User: A tryptophan on a helix of the bacterial ribonuclease VapC marks the site this antibody is designed against.

Target: MTAFVLDASVTAAWLLPDEASEHTRRLYALIRRDEVDPQAPNLWQWECANIIANGVRRGRIPTSSVEGLWSVLEAVRHRVELHELAPAQHKASLAVALDAGLSAYDAGYMWLARSLNLPLLTFDRRLSEAAPACGVRLLDIASL

Starting antibody: VH: QVQLQESGPGLVKPSETLSLTCTVSGFSVEDYALHWVRQAPGKGLEWLGVIWQFGLTHYNTPFTSRLTISVDTSKNQFSLKLSSVTAADTAVYYCARSEDRAFDHWGQGTLVTVSS VL: EIVLTQSPDFQSVTPKEKVTITCRASQSVESYLHWYQQKPDQSPKLLIKHASTLVSGIPSRFSGSGSGTDFTLTINSLEAEDAATYYCQQGNTALHTFGQGTKLEIK

Co-folded model of the target and the binder:
């Protein structure tokens, strides 16, 4: 069972029109069937909600689709293992942000992947470019 | 190779329902946003609506009360139903796939004439 | 609704000349502006996606530029086979729209 840290940029493919792909749909099915072991900081939940909110504000998501998209998230939410970071861990993630030139939010994913010794699954170019220097392996979604 | 093909009756009577099917190959209907676009004779392209993953739909404003787009995953098809048609609905109807918000593959189109 | 206005509506052109077609959006579409070619009795064919990205298999004489509200399709050495109608389309919002079309004819 493959374990990895799941970045919200990957889940955006489930929530934004025309960003679907064979690989992202397969990932969704694997998570629903408990065939993979996704991990994320608790922030992940807020980032998913924010993807929907910004999608509506920018006209990418019809308001009529919001309830359906929320149901899509709820079908997999309990299968993503969520981590709360203690204050010292937040300070450690700040060091990652400063060293890698990342936002504090992105650094939380990087720090978690390093701490769990798990690969990071992300579509965010800044995260994927920074991961090797942080000692974090990247997961190729096509390998799943 | 990605292919889309429209099928359905070429003639529909006024006030009835226009029904078309798009059969796809080279990809699963579950994995892409799928669209209907039409073109009245001598006119430009008009986007009708989309169905994307998880069965979510969005329709162009003039069609919200008359249009239904649905998917049949067992047949790898998606379909269009347009109710209460008039002569203004005479057009070539295209199905299309989108990737990165562009329509990268199109069917050949099918002419539907609304006439008594 | 985002309105796309193309210019010109029609142009008669000589082979080997440079042709420029414009598309203006009523509000920003960022870079989500795409160009299609449609020959008589054929379906549209994607030429340029995301304002400037040439689609695989499309001749390099086609190019696109712009962002926000003002976009341009350029054909740098027109060939006879390029006689067609050209459409822009925005994908920035869930309600997709097309320009009215630009018809190119060969003199």

How do they meet?

Advisor: All structures and binding effects here are computed predictions, not laboratory measurements. Numbering is sequential along each chain, and residues without a chain label are the target's.

That tryptophan, Trp14, joins Tyr28 and Val72 in a hydrophobic patch under heavy-chain Phe54. The heavy chain also covers the Pro17 and Asp18 loop and reaches Arg25, while the light chain meets the stretch from Arg58 to Pro62.

User: What happens with heavy-chain His58 to Ile plus light-chain Asn92 to Trp?

Advisor: Predicted affinity falls. The isoleucine rests on Pro62 as the histidine does, and the tryptophan, like the asparagine, only grazes Arg58 and Arg60. Heavy-chain Trp52 even gains contact with Leu15 and Leu16, so the contacts leave the decline unexplained.

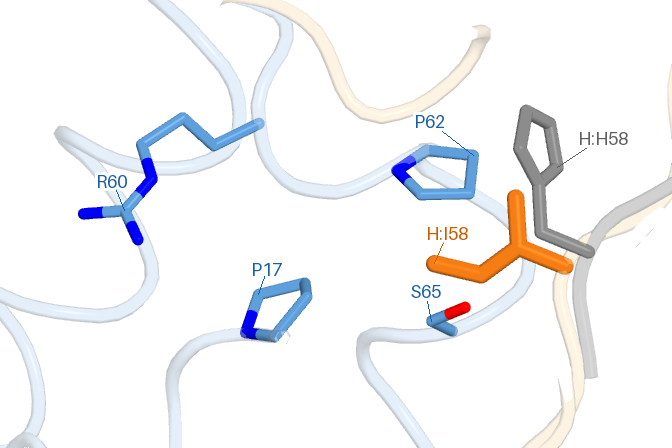
Heavy-chain His58 to Ile near Pro62 and Ser65, with the old side chain gray, the new one orange and target residues blue. In every panel, a dashed line is a polar contact in that particular model; the text follows the consensus of the predictions, so the two can differ.

User: And heavy-chain Leu56 to Phe with heavy-chain Arg101 to Glu?

Advisor: This mutant comes out behind in the prediction, and it docks differently. Heavy-chain residue 56 leaves Gly68 and Leu69 for Arg25, Arg26 and Ala29. Heavy-chain residue 101, its charge reversed, trades a salt bridge with Glu19 for bridges with Arg32 and Arg79. Either change could be responsible.

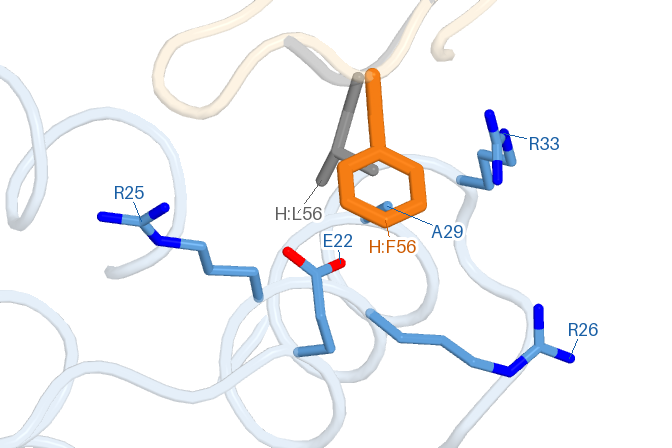
Heavy-chain Leu56 to Phe near Arg25, Arg26 and Ala29, with the old binder laid onto the new pose.

User: What about heavy-chain Trp52 to Tyr with heavy-chain Arg101 to Leu?

Advisor: Predicted affinity is far lower. In the parent sequence, still the starting one, the tryptophan lies against Pro17 and Pro62, and the arginine pairs with Glu19. The mutant cannot be placed reliably on the target, so its contacts are unknown.

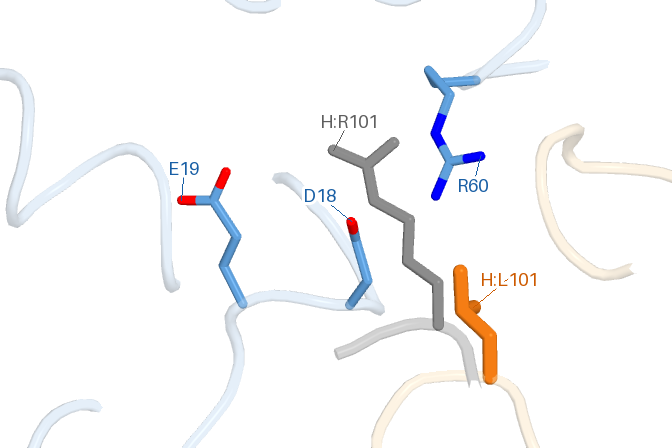
Heavy-chain Arg101 to Leu, shown with Asp18, Glu19 and Arg60.

User: What does light-chain Asn92 to Arg do?

Advisor: It is predicted to improve binding, and it enters the parent sequence. Where the asparagine merely brushes Arg58, the arginine hydrogen-bonds to that residue's backbone. Its length probably lets it reach the carbonyl despite the positive charges nearby. The backbone of heavy-chain Arg101 also gains a hydrogen bond to Asp18.

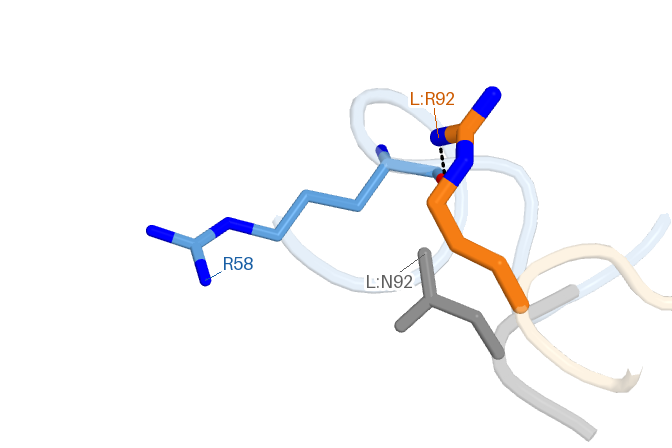
Light-chain Asn92 to Arg beside Arg58.

User: How about heavy-chain Ser28 to Asp with heavy-chain Ala33 to Glu?

Advisor: Predicted affinity falls sharply. The new aspartate turns a faint contact with Arg25 into a salt bridge. The glutamate meets Pro17 and bonds to the Asp18 backbone, but puts negative charge beside that acid, which the alanine only skims. Repulsion may outweigh the gains, though neither change is tested alone.

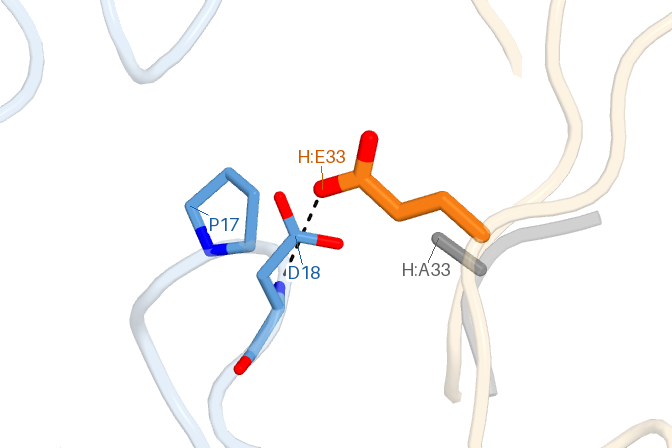
Heavy-chain Ala33 to Glu beside Pro17 and Asp18.

User: And heavy-chain Trp52 to His with light-chain Arg92 to Met?

Advisor: The mutant comes out far behind in the prediction. The histidine stays against Pro17 and bonds to its backbone, but lacks the tryptophan's reach to Pro62 and Ser65. Methionine cannot donate the hydrogen bond to Arg58. Heavy-chain Ser98 and heavy-chain Arg101 also lose their bonds to Asp18, so several losses may contribute.

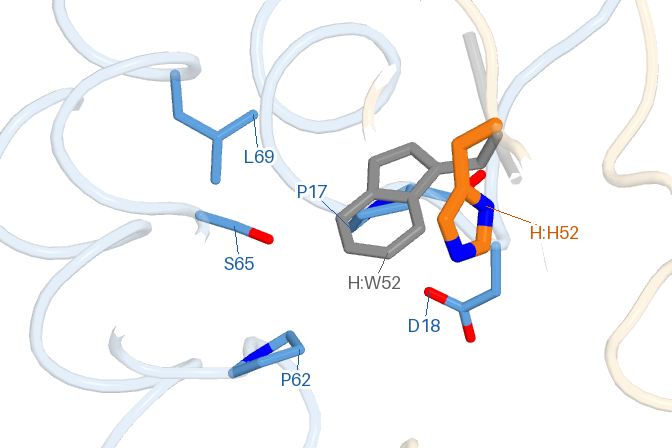
Heavy-chain Trp52 to His with Pro17, Asp18, Pro62 and Ser65.

User: What happens with heavy-chain Phe54 to Met?

Advisor: Predicted affinity is much lower. Methionine still touches Tyr28 and Val72 but loses Trp14. This suggests that a flexible hydrophobic chain cannot fill the patch as a flat aromatic ring does.

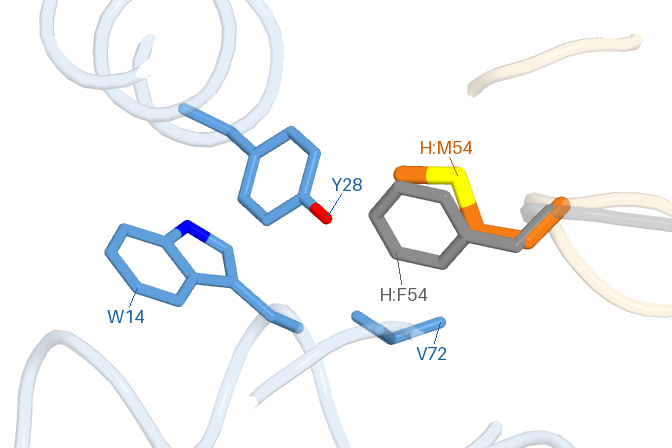
Heavy-chain Phe54 to Met among Trp14, Tyr28 and Val72.

User: And light-chain Thr93 to Ala?

Advisor: It is predicted to impair binding severely. Threonine sits against Gly59, which alanine hardly reaches. Glycine has no side chain, so a partner may need some bulk to meet it, although this small difference only partly explains so large an effect.

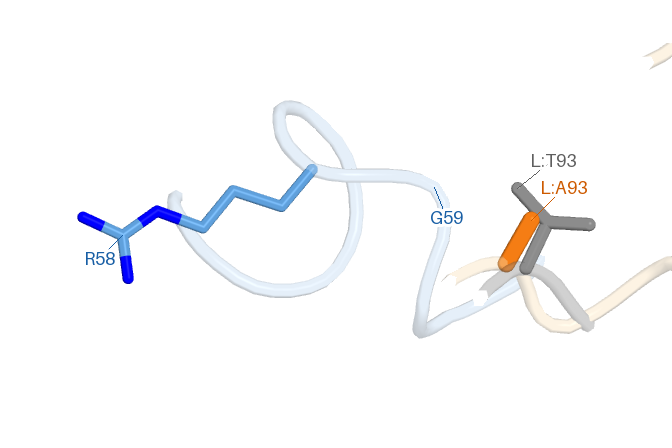
Light-chain Thr93 to Ala near Arg58 and Gly59.

User: What about heavy-chain Glu30 to Thr with heavy-chain Asp31 to Val?

Advisor: Predicted affinity rises, and both changes join the parent sequence. The acids' salt bridges to Arg25 disappear, and the threonine only grazes it. The valine keeps the aspartate's contact with Ser21 and Glu22 while also nestling against Ala20 and Arg25. Meanwhile, heavy-chain Trp52 shifts from Pro62 and Ser65 to Leu15, Leu16 and Leu69. Closer packing and less negative charge near Glu22 may outweigh the lost bridges, but the credit belongs to the pair.

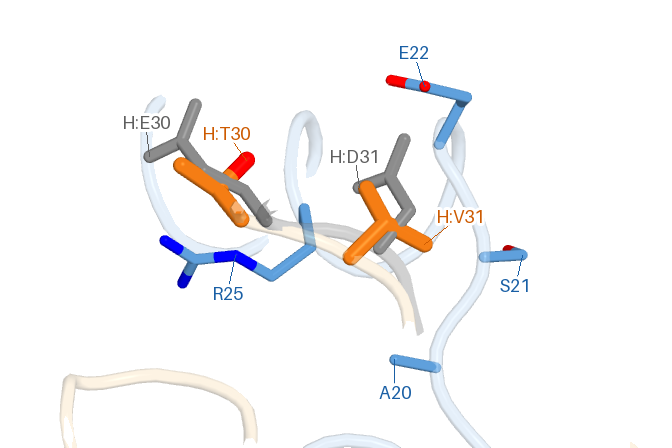
Heavy-chain Glu30 to Thr and Asp31 to Val with Ala20, Ser21, Glu22 and Arg25.

User: How does heavy-chain Val31 to His with light-chain Thr93 to His fare?

Advisor: Its predicted affinity falls steeply. The heavy-chain histidine retains Glu22 and Arg25 but loses Ala20 and Ser21. The light-chain histidine scarcely meets Gly59, as with alanine earlier, so shape may matter more than bulk there. The two effects cannot be separated.

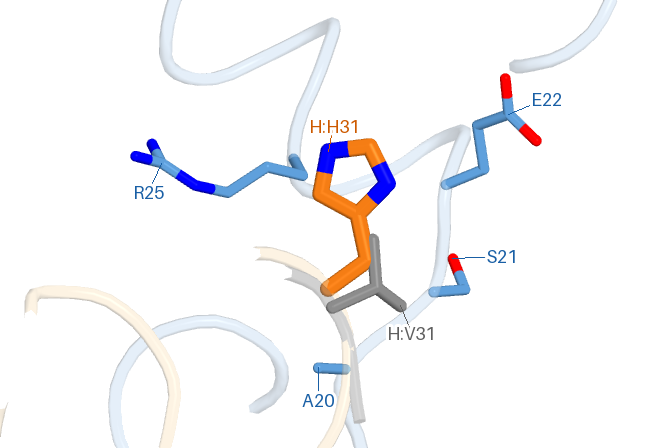
Heavy-chain Val31 to His with Ala20, Ser21, Glu22 and Arg25.

User: And heavy-chain Thr30 to Asp with heavy-chain Val31 to Phe?

Advisor: Predicted affinity is lower. Heavy-chain residue 30 goes from skimming Arg25 to hydrogen-bonding it through its own backbone. The phenylalanine keeps Ser21, Glu22 and Arg25 but misses Ala20, which heavy-chain Gln53 now touches. Compact valine may fit this spot better than a ring, though the added acid could also matter.

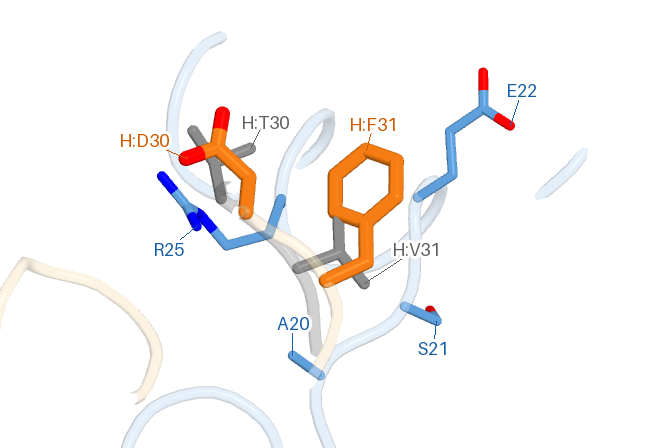
Heavy-chain Thr30 to Asp and Val31 to Phe with Ala20, Ser21, Glu22 and Arg25.

User: What does heavy-chain Trp52 to Tyr do alone?

Advisor: It is predicted to impair binding. Tyrosine keeps Pro17 but gives up Leu15, Leu16 and Leu69, and the heavy-chain hydrogen bonds to Asp18 vanish, although light-chain Glu30 gains a salt bridge with Arg58. The broader indole probably spans this hydrophobic surface better and helps seat the neighboring loop.

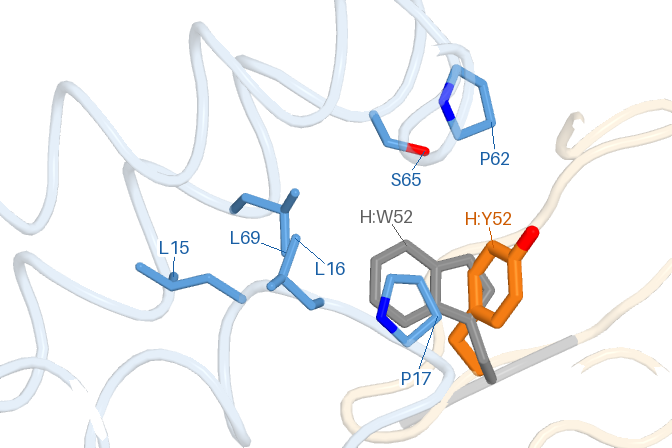
Heavy-chain Trp52 to Tyr with Leu15, Leu16, Pro17 and Leu69.

User: What about heavy-chain Phe54 to Met with heavy-chain Ser98 to Phe?

Advisor: This mutant comes out far behind the parent sequence in the prediction. Methionine again loses Trp14, and here Arg25 too. The new phenylalanine leans on Asp18 without the serine's hydrogen bond, and the backbone bond from heavy-chain Arg101 goes as well. Since the methionine alone is already very costly, the serine's share is unclear.

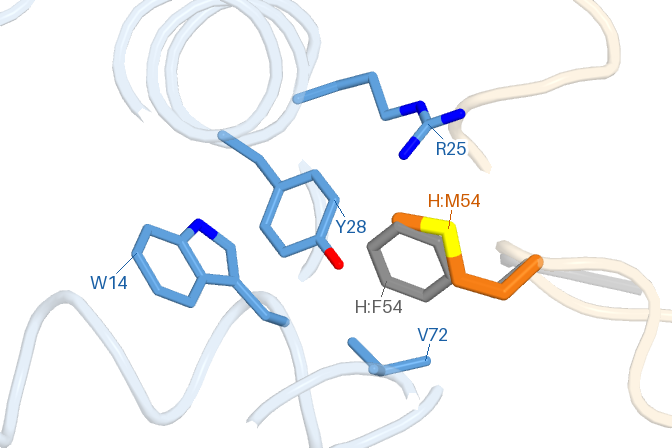
Heavy-chain Phe54 to Met with Trp14, Arg25, Tyr28 and Val72.

User: And heavy-chain Ala33 to Ser?

Advisor: Predicted affinity is higher, so the parent sequence takes this change. A marginal contact with Asp18 becomes a hydrogen bond. A small, neutral hydroxyl plausibly suits that carboxylate, without the repulsion a glutamate would bring.

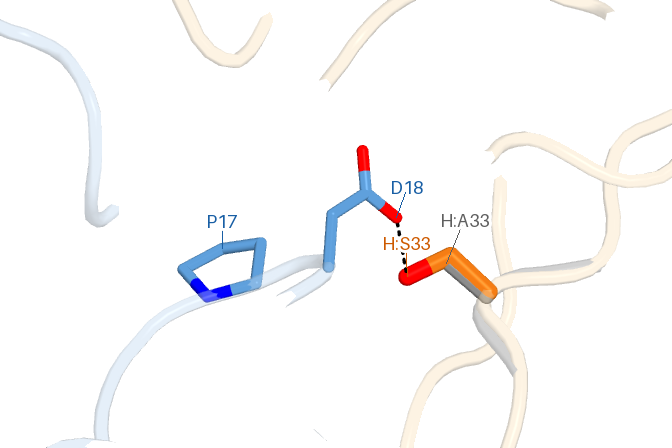
Heavy-chain Ala33 to Ser beside Pro17 and Asp18.

User: What happens with heavy-chain Gln53 to Thr?

Advisor: Predicted affinity falls. Glutamine hydrogen-bonds to the backbones of Ala13 and Trp14 and lies against Trp14. Threonine keeps only the bond to Trp14, probably because it is too short to do more, and heavy-chain Trp52 loses Leu15.

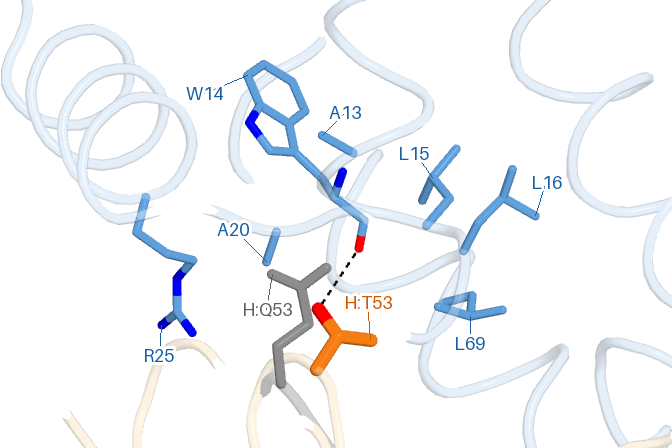
Heavy-chain Gln53 to Thr near Ala13, Trp14 and Leu15.

User: Which design is best overall?

Advisor: It combines light-chain Asn92 to Arg with the heavy-chain changes Glu30 to Thr, Asp31 to Val and Ala33 to Ser. Its predicted affinity is far higher than the starting antibody's, and its interface is modelled with confidence.

Final antibody: VH: QVQLQESGPGLVKPSETLSLTCTVSGFSVTVYSLHWVRQAPGKGLEWLGVIWQFGLTHYNTPFTSRLTISVDTSKNQFSLKLSSVTAADTAVYYCARSEDRAFDHWGQGTLVTVSS VL: EIVLTQSPDFQSVTPKEKVTITCRASQSVESYLHWYQQKPDQSPKLLIKHASTLVSGIPSRFSGSGSGTDFTLTINSLEAEDAATYYCQQGRTALHTFGQGTKLEIK

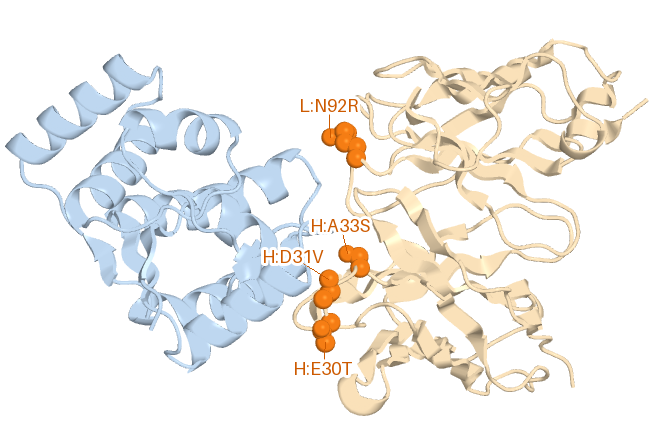
The whole final complex, with the target pale blue, the antibody pale orange and the changed side chains as orange spheres.

User: So what does this target want from a binder?

Advisor: The predictions favor an aromatic core, with heavy-chain Phe54 against Trp14, Tyr28 and Val72, and heavy-chain Trp52 across Leu15, Leu16, Pro17 and Leu69. Between them, heavy-chain Gln53 supplies a long polar side chain that reaches the target's backbone.

Around Asp18 they favor small hydroxyls, as in heavy-chain Ser33 and probably heavy-chain Ser98. Near Glu22 and Arg25, the neutral heavy-chain pair Thr30 and Val31 is preferred to the original acids. Light-chain Arg92 provides a long hydrogen-bond donor for the Arg58 backbone, and light-chain Thr93 fits against Gly59.

The predictions disfavor replacing the core aromatics with smaller or more flexible side chains, and shortening heavy-chain Gln53 or light-chain Thr93. Less certainly, because the evidence comes from paired changes, they also argue against an acid beside Asp18, rings at heavy-chain position 31 and replacing heavy-chain Arg101.